# Mutating a minibinder against a gamma-glutamylcyclotransferase AIG2-like protein

The binder covers a surface with two characters: a largely hydrophobic patch formed by helices, and a neighbouring stretch, mostly loops, rich in acidic residues and tyrosines. This surface belongs to the target, a bacterial gamma-glutamylcyclotransferase AIG2-like domain-containing protein.

Target sequence: MQHYLFVYGTLRQNANHPMHQLLAEHSCFGAMARYQARLYQVDYYPGAVPSNNSADQVVGELYQLIQPELLLPALDNYEECSPQFAQPHEYRREQQSVMLENGNSVVAWVYVYNRSTKGLTLIQSGDFLADKIAQ

Starting minibinder, 83 residues: MEPKFLALIEKLEEARKNSPPISTFEGFFTYDARSYALIDEFVDSLEGLSAETKRFIKRNARKAVKKGPDAAVNIIIKMLEEQ

Folding the sequences together gives this model.
Amino acid sequence: MQHYLFVYGTLRQNANHPMHQLLAEHSCFGAMARYQARLYQVDYYPGAVPSNNSADQVVGELYQLIQPELLLPALDNYEECSPQFAQPHEYRREQQSVMLENGNSVVAWVYVYNRSTKGLTLIQSGDFLADKIAQ
Amino acid sequence: MEPKFLALIEKLEEARKNSPPISTFEGFFTYDARSYALIDEFVDSLEGLSAETKRFIKRNARKAVKKGPDAAVNIIIKMLEEQ
């Protein structure tokens, strides 16, 4: 079974976080993708929440995982949704459908934001890295 | 910088130096266990902060510590200044 991961925040290639190196060394970049969701600025990091509105789109990167049994536990730790972290976790890892530029859908793991978005700033572009540049 | 922040940097540097490289799974998990315990203890000892504020400070410092101990401590300081 192929395991895919969609990342939209600090794990992205150009987010300048060392955890991307761990991802990159244990996966293959597949494509840019979009996830039907709303993207919020949680703090110095973002969170995506699924949406039934097709206008809500989060930009991200799709990776094909080489060693999911080793990599996913490490990423769960980074996102603090492993069992040793107190509930409720800030993120939950779920299988979600994401859309490629060619119109095809892929089922991928996504770290979905798991707390209230009340009072959080919406990242209107849906692209965490674009808004950091735009200021 | 206040001595308590310098002390945390030194403890985190010791943890990093005594761990395998964080680009490996072993190094990642070893450093996480050591650095998170140090960060949590430090933030939990701070007075005048709600549990919610401490949770956000810990999470941001934990994300930053992979960039280096200085990055973790600097974000703690920045978030305390925002309180």

None of these binders has been made or assayed, so all structures and binding effects are predictions. Each design is built from and compared with the working design, the best so far. Mutations always refer to the binder.

## Design 1: Phe56Arg and Lys66Phe

What happens when helix 3 takes Phe56Arg and Lys66Phe?

Result: Predicted affinity increases greatly, and both mutations enter the working design. Phe56 only grazes the target, whereas Arg56 forms a salt bridge with its Asp43. Lys66 lies against target His17, Pro18 and Met19, and Phe66 against His17 and Tyr78. Charge pairing and aromatic packing may both help, but their shares cannot be separated.

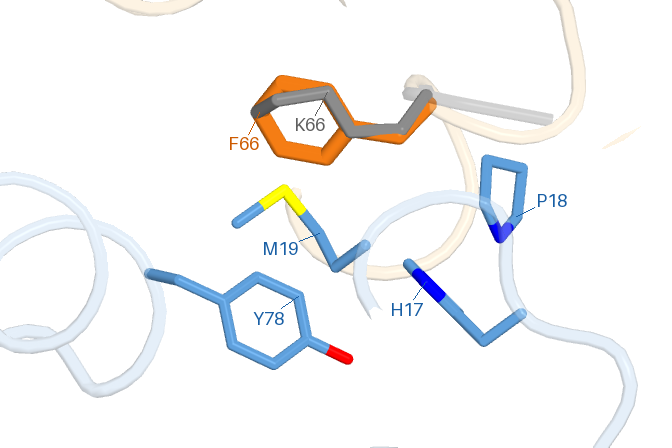
Lys66Phe, with the old side chain gray, the new one orange, and target His17, Pro18, Met19 and Tyr78 blue. Dashes in these pictures mark polar contacts in a single prediction; some don't hold up in repeat predictions, and the text doesn't count them.

## Design 2: Phe25Leu and Phe28Tyr

How do Phe25Leu and Phe28Tyr fare in helix 2?

Result: Predicted affinity is about the same, and the working design stays. Leu25 keeps target Leu22, His26 and Leu70 but loses Leu71 and Ala74. Tyr28 retains the old ring's packing and adds hydrogen bonds to the target backbone at Ala74 and Tyr78. The mutations may each be neutral, or they may cancel.

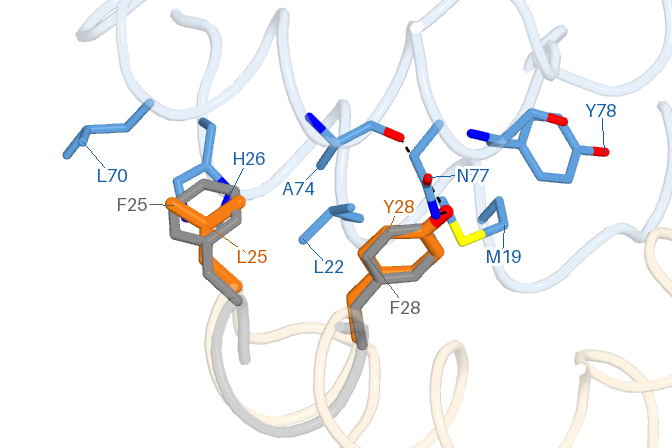
Phe25Leu and Phe28Tyr with target Leu22, His26, Leu70, Ala74 and Tyr78.

## Design 3: Ile22Leu and Phe28Tyr

What if Phe28Tyr comes with the loop mutation Ile22Leu?

Result: The predicted effect is negative. Binder residue 22 has no lasting target contact in either form. Tyr28 hydrogen-bonds to the target's backbone and Asn77 but stops packing against its Tyr78. The new bonds may not repay the cost of stripping water from a hydroxyl, though the loop change could also matter.

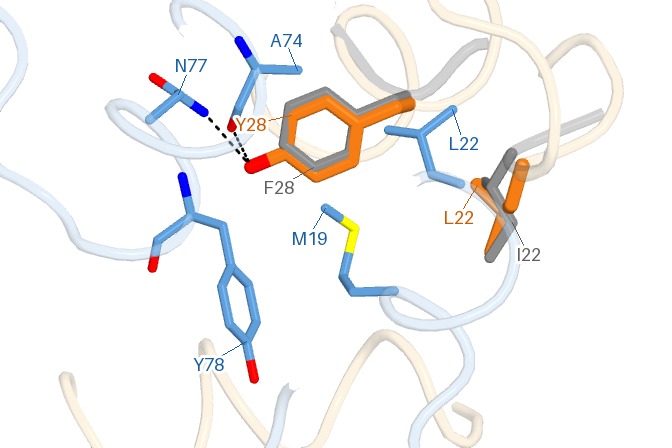
Ile22Leu and Phe28Tyr with target Met19, Ala74, Asn77 and Tyr78.

## Design 4: Phe25Asp and Arg56Lys

What follows from Phe25Asp with Arg56Lys?

Result: Predicted affinity decreases sharply. Asp25 trades the ring's packing for a hydrogen bond to target His26, and binder Phe28 and Phe29 lose contacts too. Lys56 fails to keep the salt bridge with target Asp43. A charge beside leucines and a broken ion pair are both plausible costs.

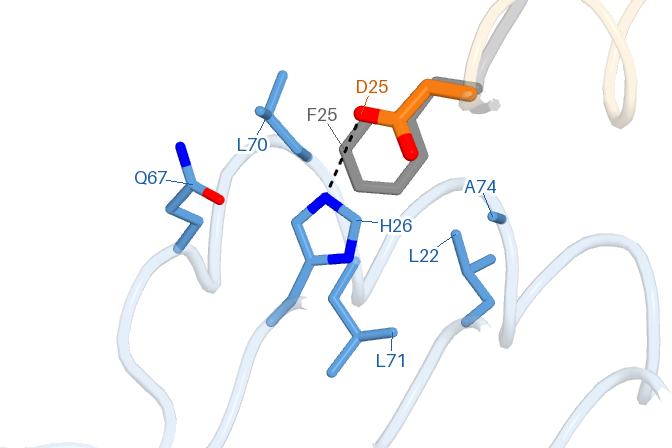
Phe25Asp with target Leu22, His26, Leu70 and Leu71.

## Design 5: Arg55Asp

What does the charge reversal Arg55Asp do in helix 3?

Result: Predicted affinity decreases. Arg55 pairs with target Glu90 while resting against the like-charged target Arg115. Asp55 pairs with Arg115 instead, but binder Glu52 loses its own bridge to that residue. Relieving one repulsion appears to upset a wider charge network.

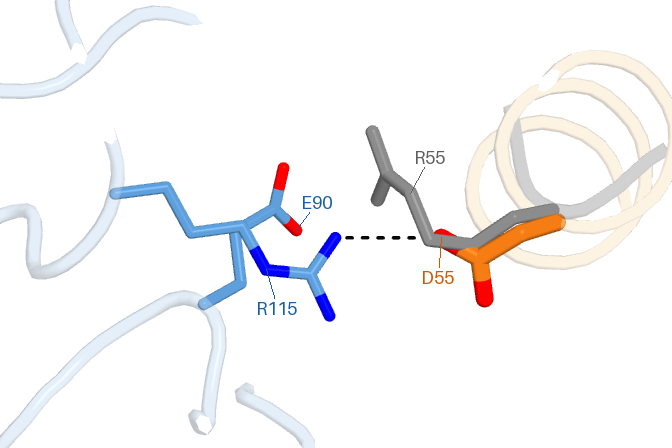
Arg55Asp with target Glu90 and Arg115.

## Design 6: Met79Phe

Does Met79Phe in helix 4 make a difference?

Result: The predicted effect is neutral, so methionine stays. Either side chain lies against target Tyr44, and the mutant loses the hydrogen bond from binder Glu82 to that tyrosine. A ring seems to offer no net advantage here.

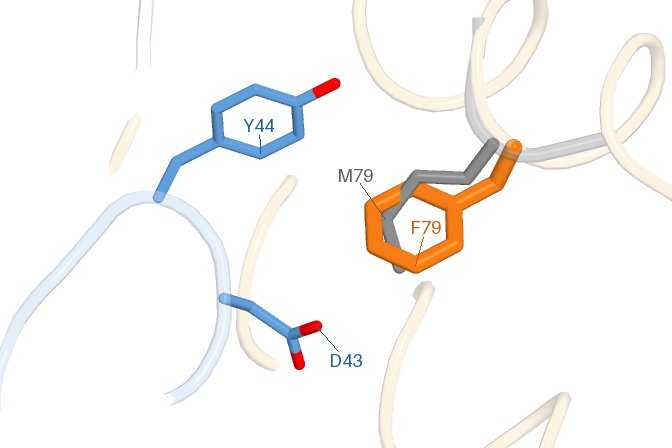
Met79Phe with target Asp43 and Tyr44.

## Design 7: Phe25Arg and Arg55His

How does the binder respond to Phe25Arg and Arg55His?

Result: The predicted effect is strongly negative. Arg25 holds only target Leu70, through packing and a backbone hydrogen bond. His55 lacks the salt bridge to target Glu90, and binder Glu52 loses its bridge to target Arg115. The hydrophobic patch and the charge network probably both suffer.

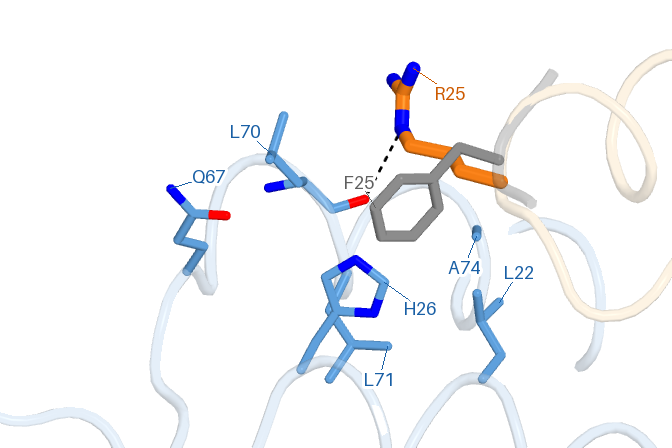
Phe25Arg with target Leu22, His26, Leu70 and Leu71.

## Design 8: Lys63Ile

What comes of removing a charge from helix 3 with Lys63Ile?

Result: Predicted affinity increases, and Ile63 joins the working design. It keeps the backbone hydrogen bond to target His17 and the packing against Tyr45, while giving up lysine's contacts with target Tyr78 and Glu79. Those losses do not explain the gain. Perhaps isoleucine is cheaper to bury than a flexible, charged side chain.

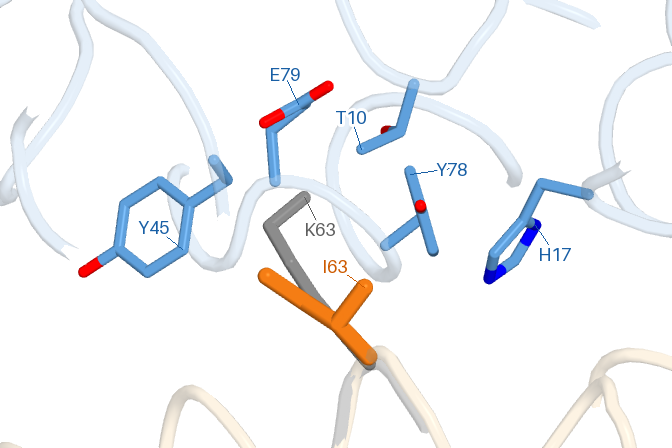
Lys63Ile with target His17, Tyr45, Tyr78 and Glu79.

## Design 9: Glu82Gln

What does Glu82Gln change in helix 4?

Result: Predicted affinity holds roughly steady, and Glu82 stays. Acid and amide both hydrogen-bond to target Tyr44, suggesting that this contact needs no charge. Binder Arg55 loses its bridge to target Glu90 without evident cost.

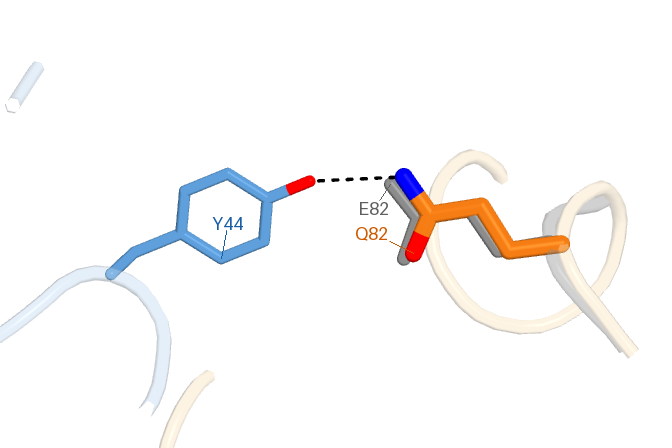
Glu82Gln with target Tyr44.

## Design 10: Arg56Lys and Arg62Ile

What if Arg56Lys and Arg62Ile replace two arginines of helix 3?

Result: There is a large decrease in predicted affinity. The arginines form salt bridges with target Asp43 and Glu80, respectively, which their replacements merely brush. Lysine keeps the charge but may lack the reach, and isoleucine cannot form an ion pair. Either loss could dominate.

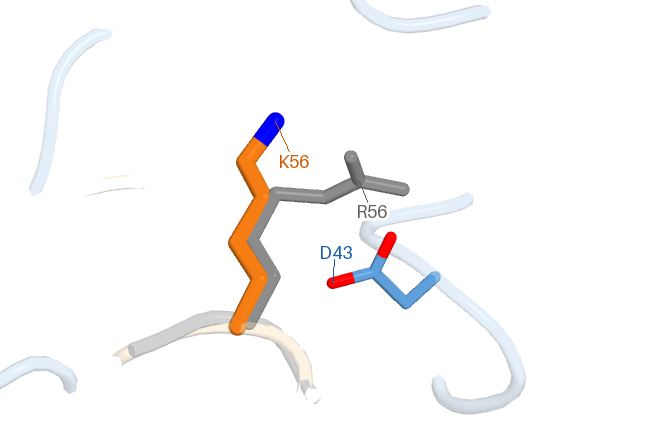
Arg56Lys with target Asp43.

## Design 11: Phe25Ser

How does Phe25Ser fare alone?

Result: The predicted effect is negative. Phe25 nestles among target Leu22, His26, Leu70, Leu71 and Ala74, while Ser25 makes no persistent contact. Serine is probably too small and polar to cover this patch.

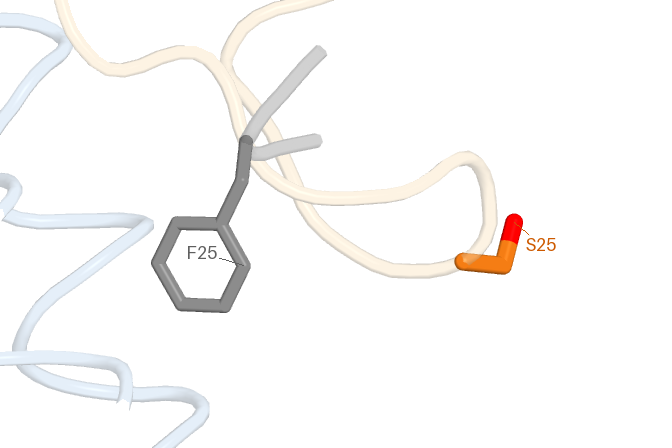
Phe25Ser, with the old binder laid onto the new pose and no target residue near enough to draw.

## Design 12: Phe28Tyr and Ile63Arg

What do Phe28Tyr and Ile63Arg do together?

Result: Predicted affinity decreases. Tyr28 keeps the ring's packing and adds hydrogen bonds to target Ala74, Asn77 and Tyr78. Arg63 adds hydrogen bonds to target Thr10 and Tyr78 and a salt bridge with Glu79. The extra contacts do not account for the decline, which may reflect the cost of burying polar groups.

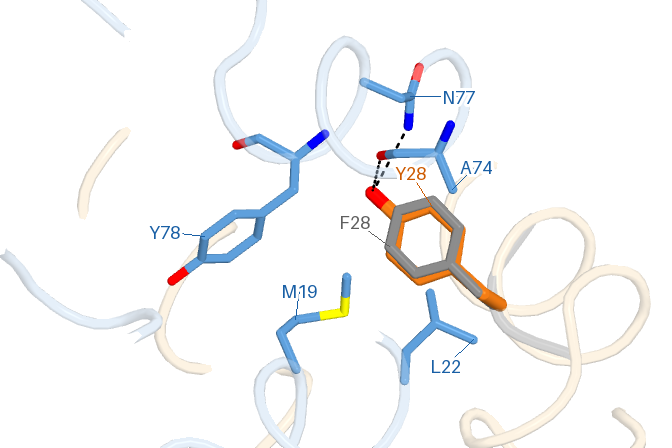
Phe28Tyr with target Met19, Leu22, Ala74, Asn77 and Tyr78.

## Design 13: Arg55Glu and Ile75Val

What happens with Arg55Glu in helix 3 and Ile75Val in helix 4?

Result: Predicted affinity decreases steeply. Arg55 engages target Glu90 and Arg115, and Ile75 leans on target Tyr44, but neither replacement stays in touch with the target. Repulsion from Glu90 and valine's shorter reach could each contribute.

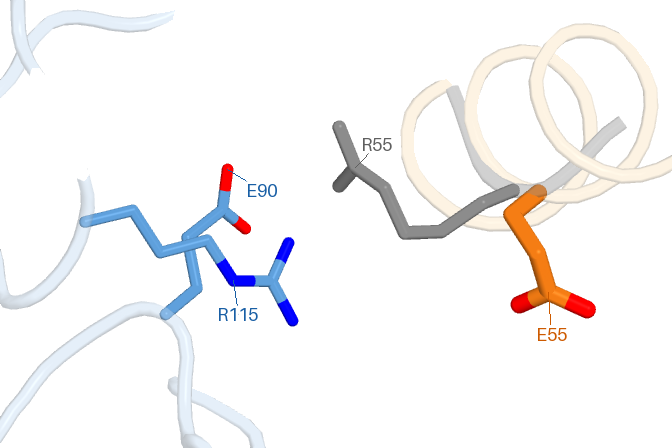
Arg55Glu with target Glu90 and Arg115.

## Design 14: Phe25Trp

What does the larger ring of Phe25Trp bring?

Result: Its predicted effect is large and negative. Trp25 gains a hydrogen bond to target His26 but loses Leu22 and Leu70. Nearby, binder Phe28 parts from target Ala74 and Asn77, and binder Phe29 from target Pro73. The bulky indole may keep helix 2 from seating closely.

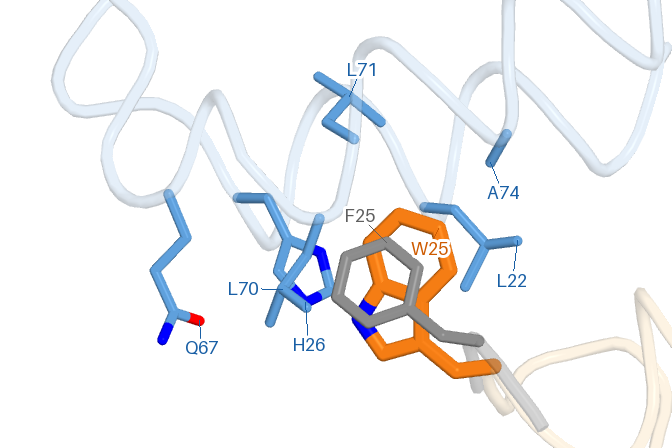
Phe25Trp with target Leu22, His26, Leu70, Leu71 and Ala74.

## Design 15: Ile22Val and Phe25Tyr

How does the pairing of Ile22Val and Phe25Tyr perform?

Result: Predicted affinity decreases. Binder residue 22 only skims the target before and after. Tyr25 keeps target Leu70 and Ala74 but loses Leu22, His26 and Leu71. Its hydroxyl may suit this nonpolar patch poorly, although that effect is not isolated.

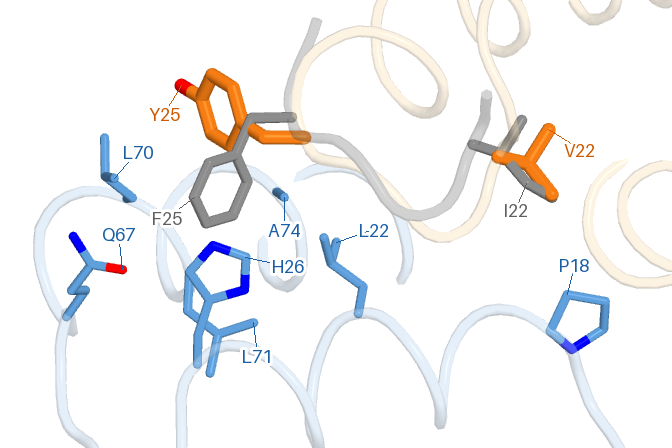
Ile22Val and Phe25Tyr with target Pro18, Leu22, His26, Leu70 and Ala74.

## Design 16: Phe25Ile and Arg59Met

What if Phe25Ile accompanies Arg59Met in helix 3?

Result: Predicted affinity hardly moves, and neither mutation is kept. Ile25 retains target His26 and Leu70. Met59 gives up arginine's salt bridges with target Glu79, Glu80 and Glu90, yet fits against Tyr45, Glu80 and Glu90. Packing may stand in for charge here, or the mutations may offset each other.

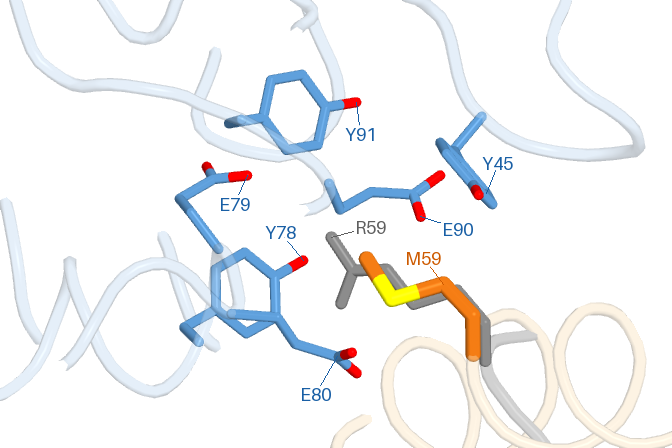
Arg59Met with target Tyr45, Glu79, Glu80 and Glu90.

## Design 17: Phe25Ile and Asp32Ser

What if Phe25Ile accompanies Asp32Ser in helix 2?

Result: The predicted effect is positive, and the working design takes both. Ile25 sits against target His26, Leu70 and Leu71, a smaller footprint than the ring's. Binder residue 32 scarcely meets target Asn77 in either form. The contacts leave the gain unexplained. Removing a negative charge near an acidic surface might help, but neither mutation is tested alone.

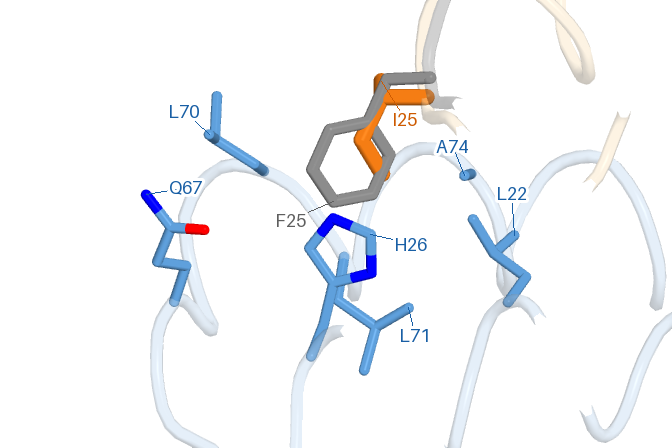
Phe25Ile with target Leu22, His26, Leu70, Leu71 and Ala74.

## Design 18: Ile25Val

Does trimming a carbon with Ile25Val matter?

Result: Predicted affinity is essentially unchanged, and Ile25 stays. Val25 keeps target Leu70 while losing His26 and Leu71, and binder Ile22 settles against target Pro18. A modest hydrophobic side chain appears sufficient in this setting.

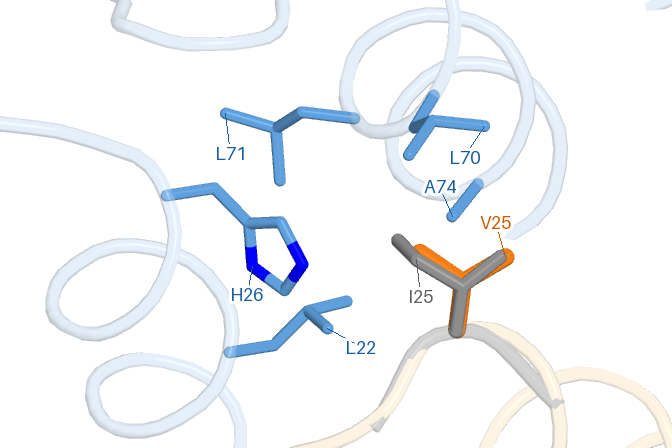
Ile25Val with target His26, Leu70 and Leu71.

## Design 19: Arg59Lys

What is the effect of Arg59Lys, which preserves the charge?

Result: The predicted effect is about neutral, and Arg59 remains. Lys59 still lies against target Tyr45 and Glu80 and pairs with Glu90, but the salt bridges to Glu79 and Glu80 vanish. As with methionine, the shared packing may count for more than the full set of bridges.

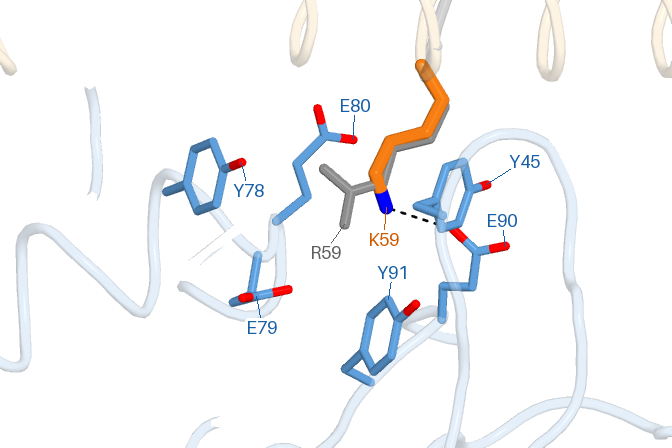
Arg59Lys with target Tyr45, Glu79, Glu80 and Glu90.

## The final design

Design 17 is the best overall, carrying Phe25Ile, Asp32Ser, Phe56Arg, Lys63Ile and Lys66Phe. Its predicted affinity is far above that of the starting binder, and its interface is modelled with confidence.

Final sequence: MEPKFLALIEKLEEARKNSPPISTIEGFFTYSARSYALIDEFVDSLEGLSAETKRRIKRNARIAVFKGPDAAVNIIIKMLEEQ

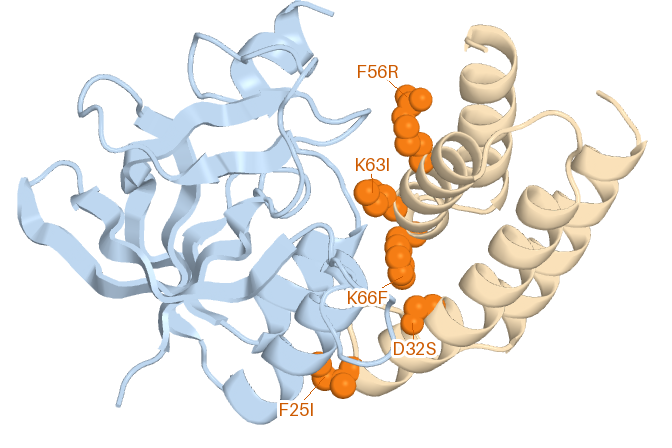
The whole final complex, with the target pale blue, the binder pale orange and side chains that differ from the start as orange spheres.

## What this target wants from a binder

On binder helix 2, the predictions favor nonpolar side chains against the target's helices. Position 25 suits isoleucine, valine or phenylalanine, and possibly leucine. Serine and tryptophan lower predicted affinity there, as do mutation pairs containing aspartate, arginine or tyrosine at that site. Phe28 and Phe29 cover the surface around target Ala74, and no design with tyrosine at 28 comes out ahead.

On helix 3, the predictions favor arginines at 55, 56 and 62, facing target Glu90, Asp43 and Glu80, though the evidence for 56 and 62 comes from paired mutations. Position 59 accepts lysine as well as arginine. Positive charge is not preferred everywhere: isoleucine outranks lysine at 63, and the best design has phenylalanine at 66, against target His17, Met19 and Tyr78.

Helix 4 meets target Tyr44 through Ile75, Lys78, methionine or phenylalanine at 79, and glutamate or glutamine at 82. Overall, the predictions favor well-fitted packing and intact charge networks, and they argue against an acid at 55, excess bulk at 25, and polar groups added to the hydrophobic face just to gain hydrogen bonds.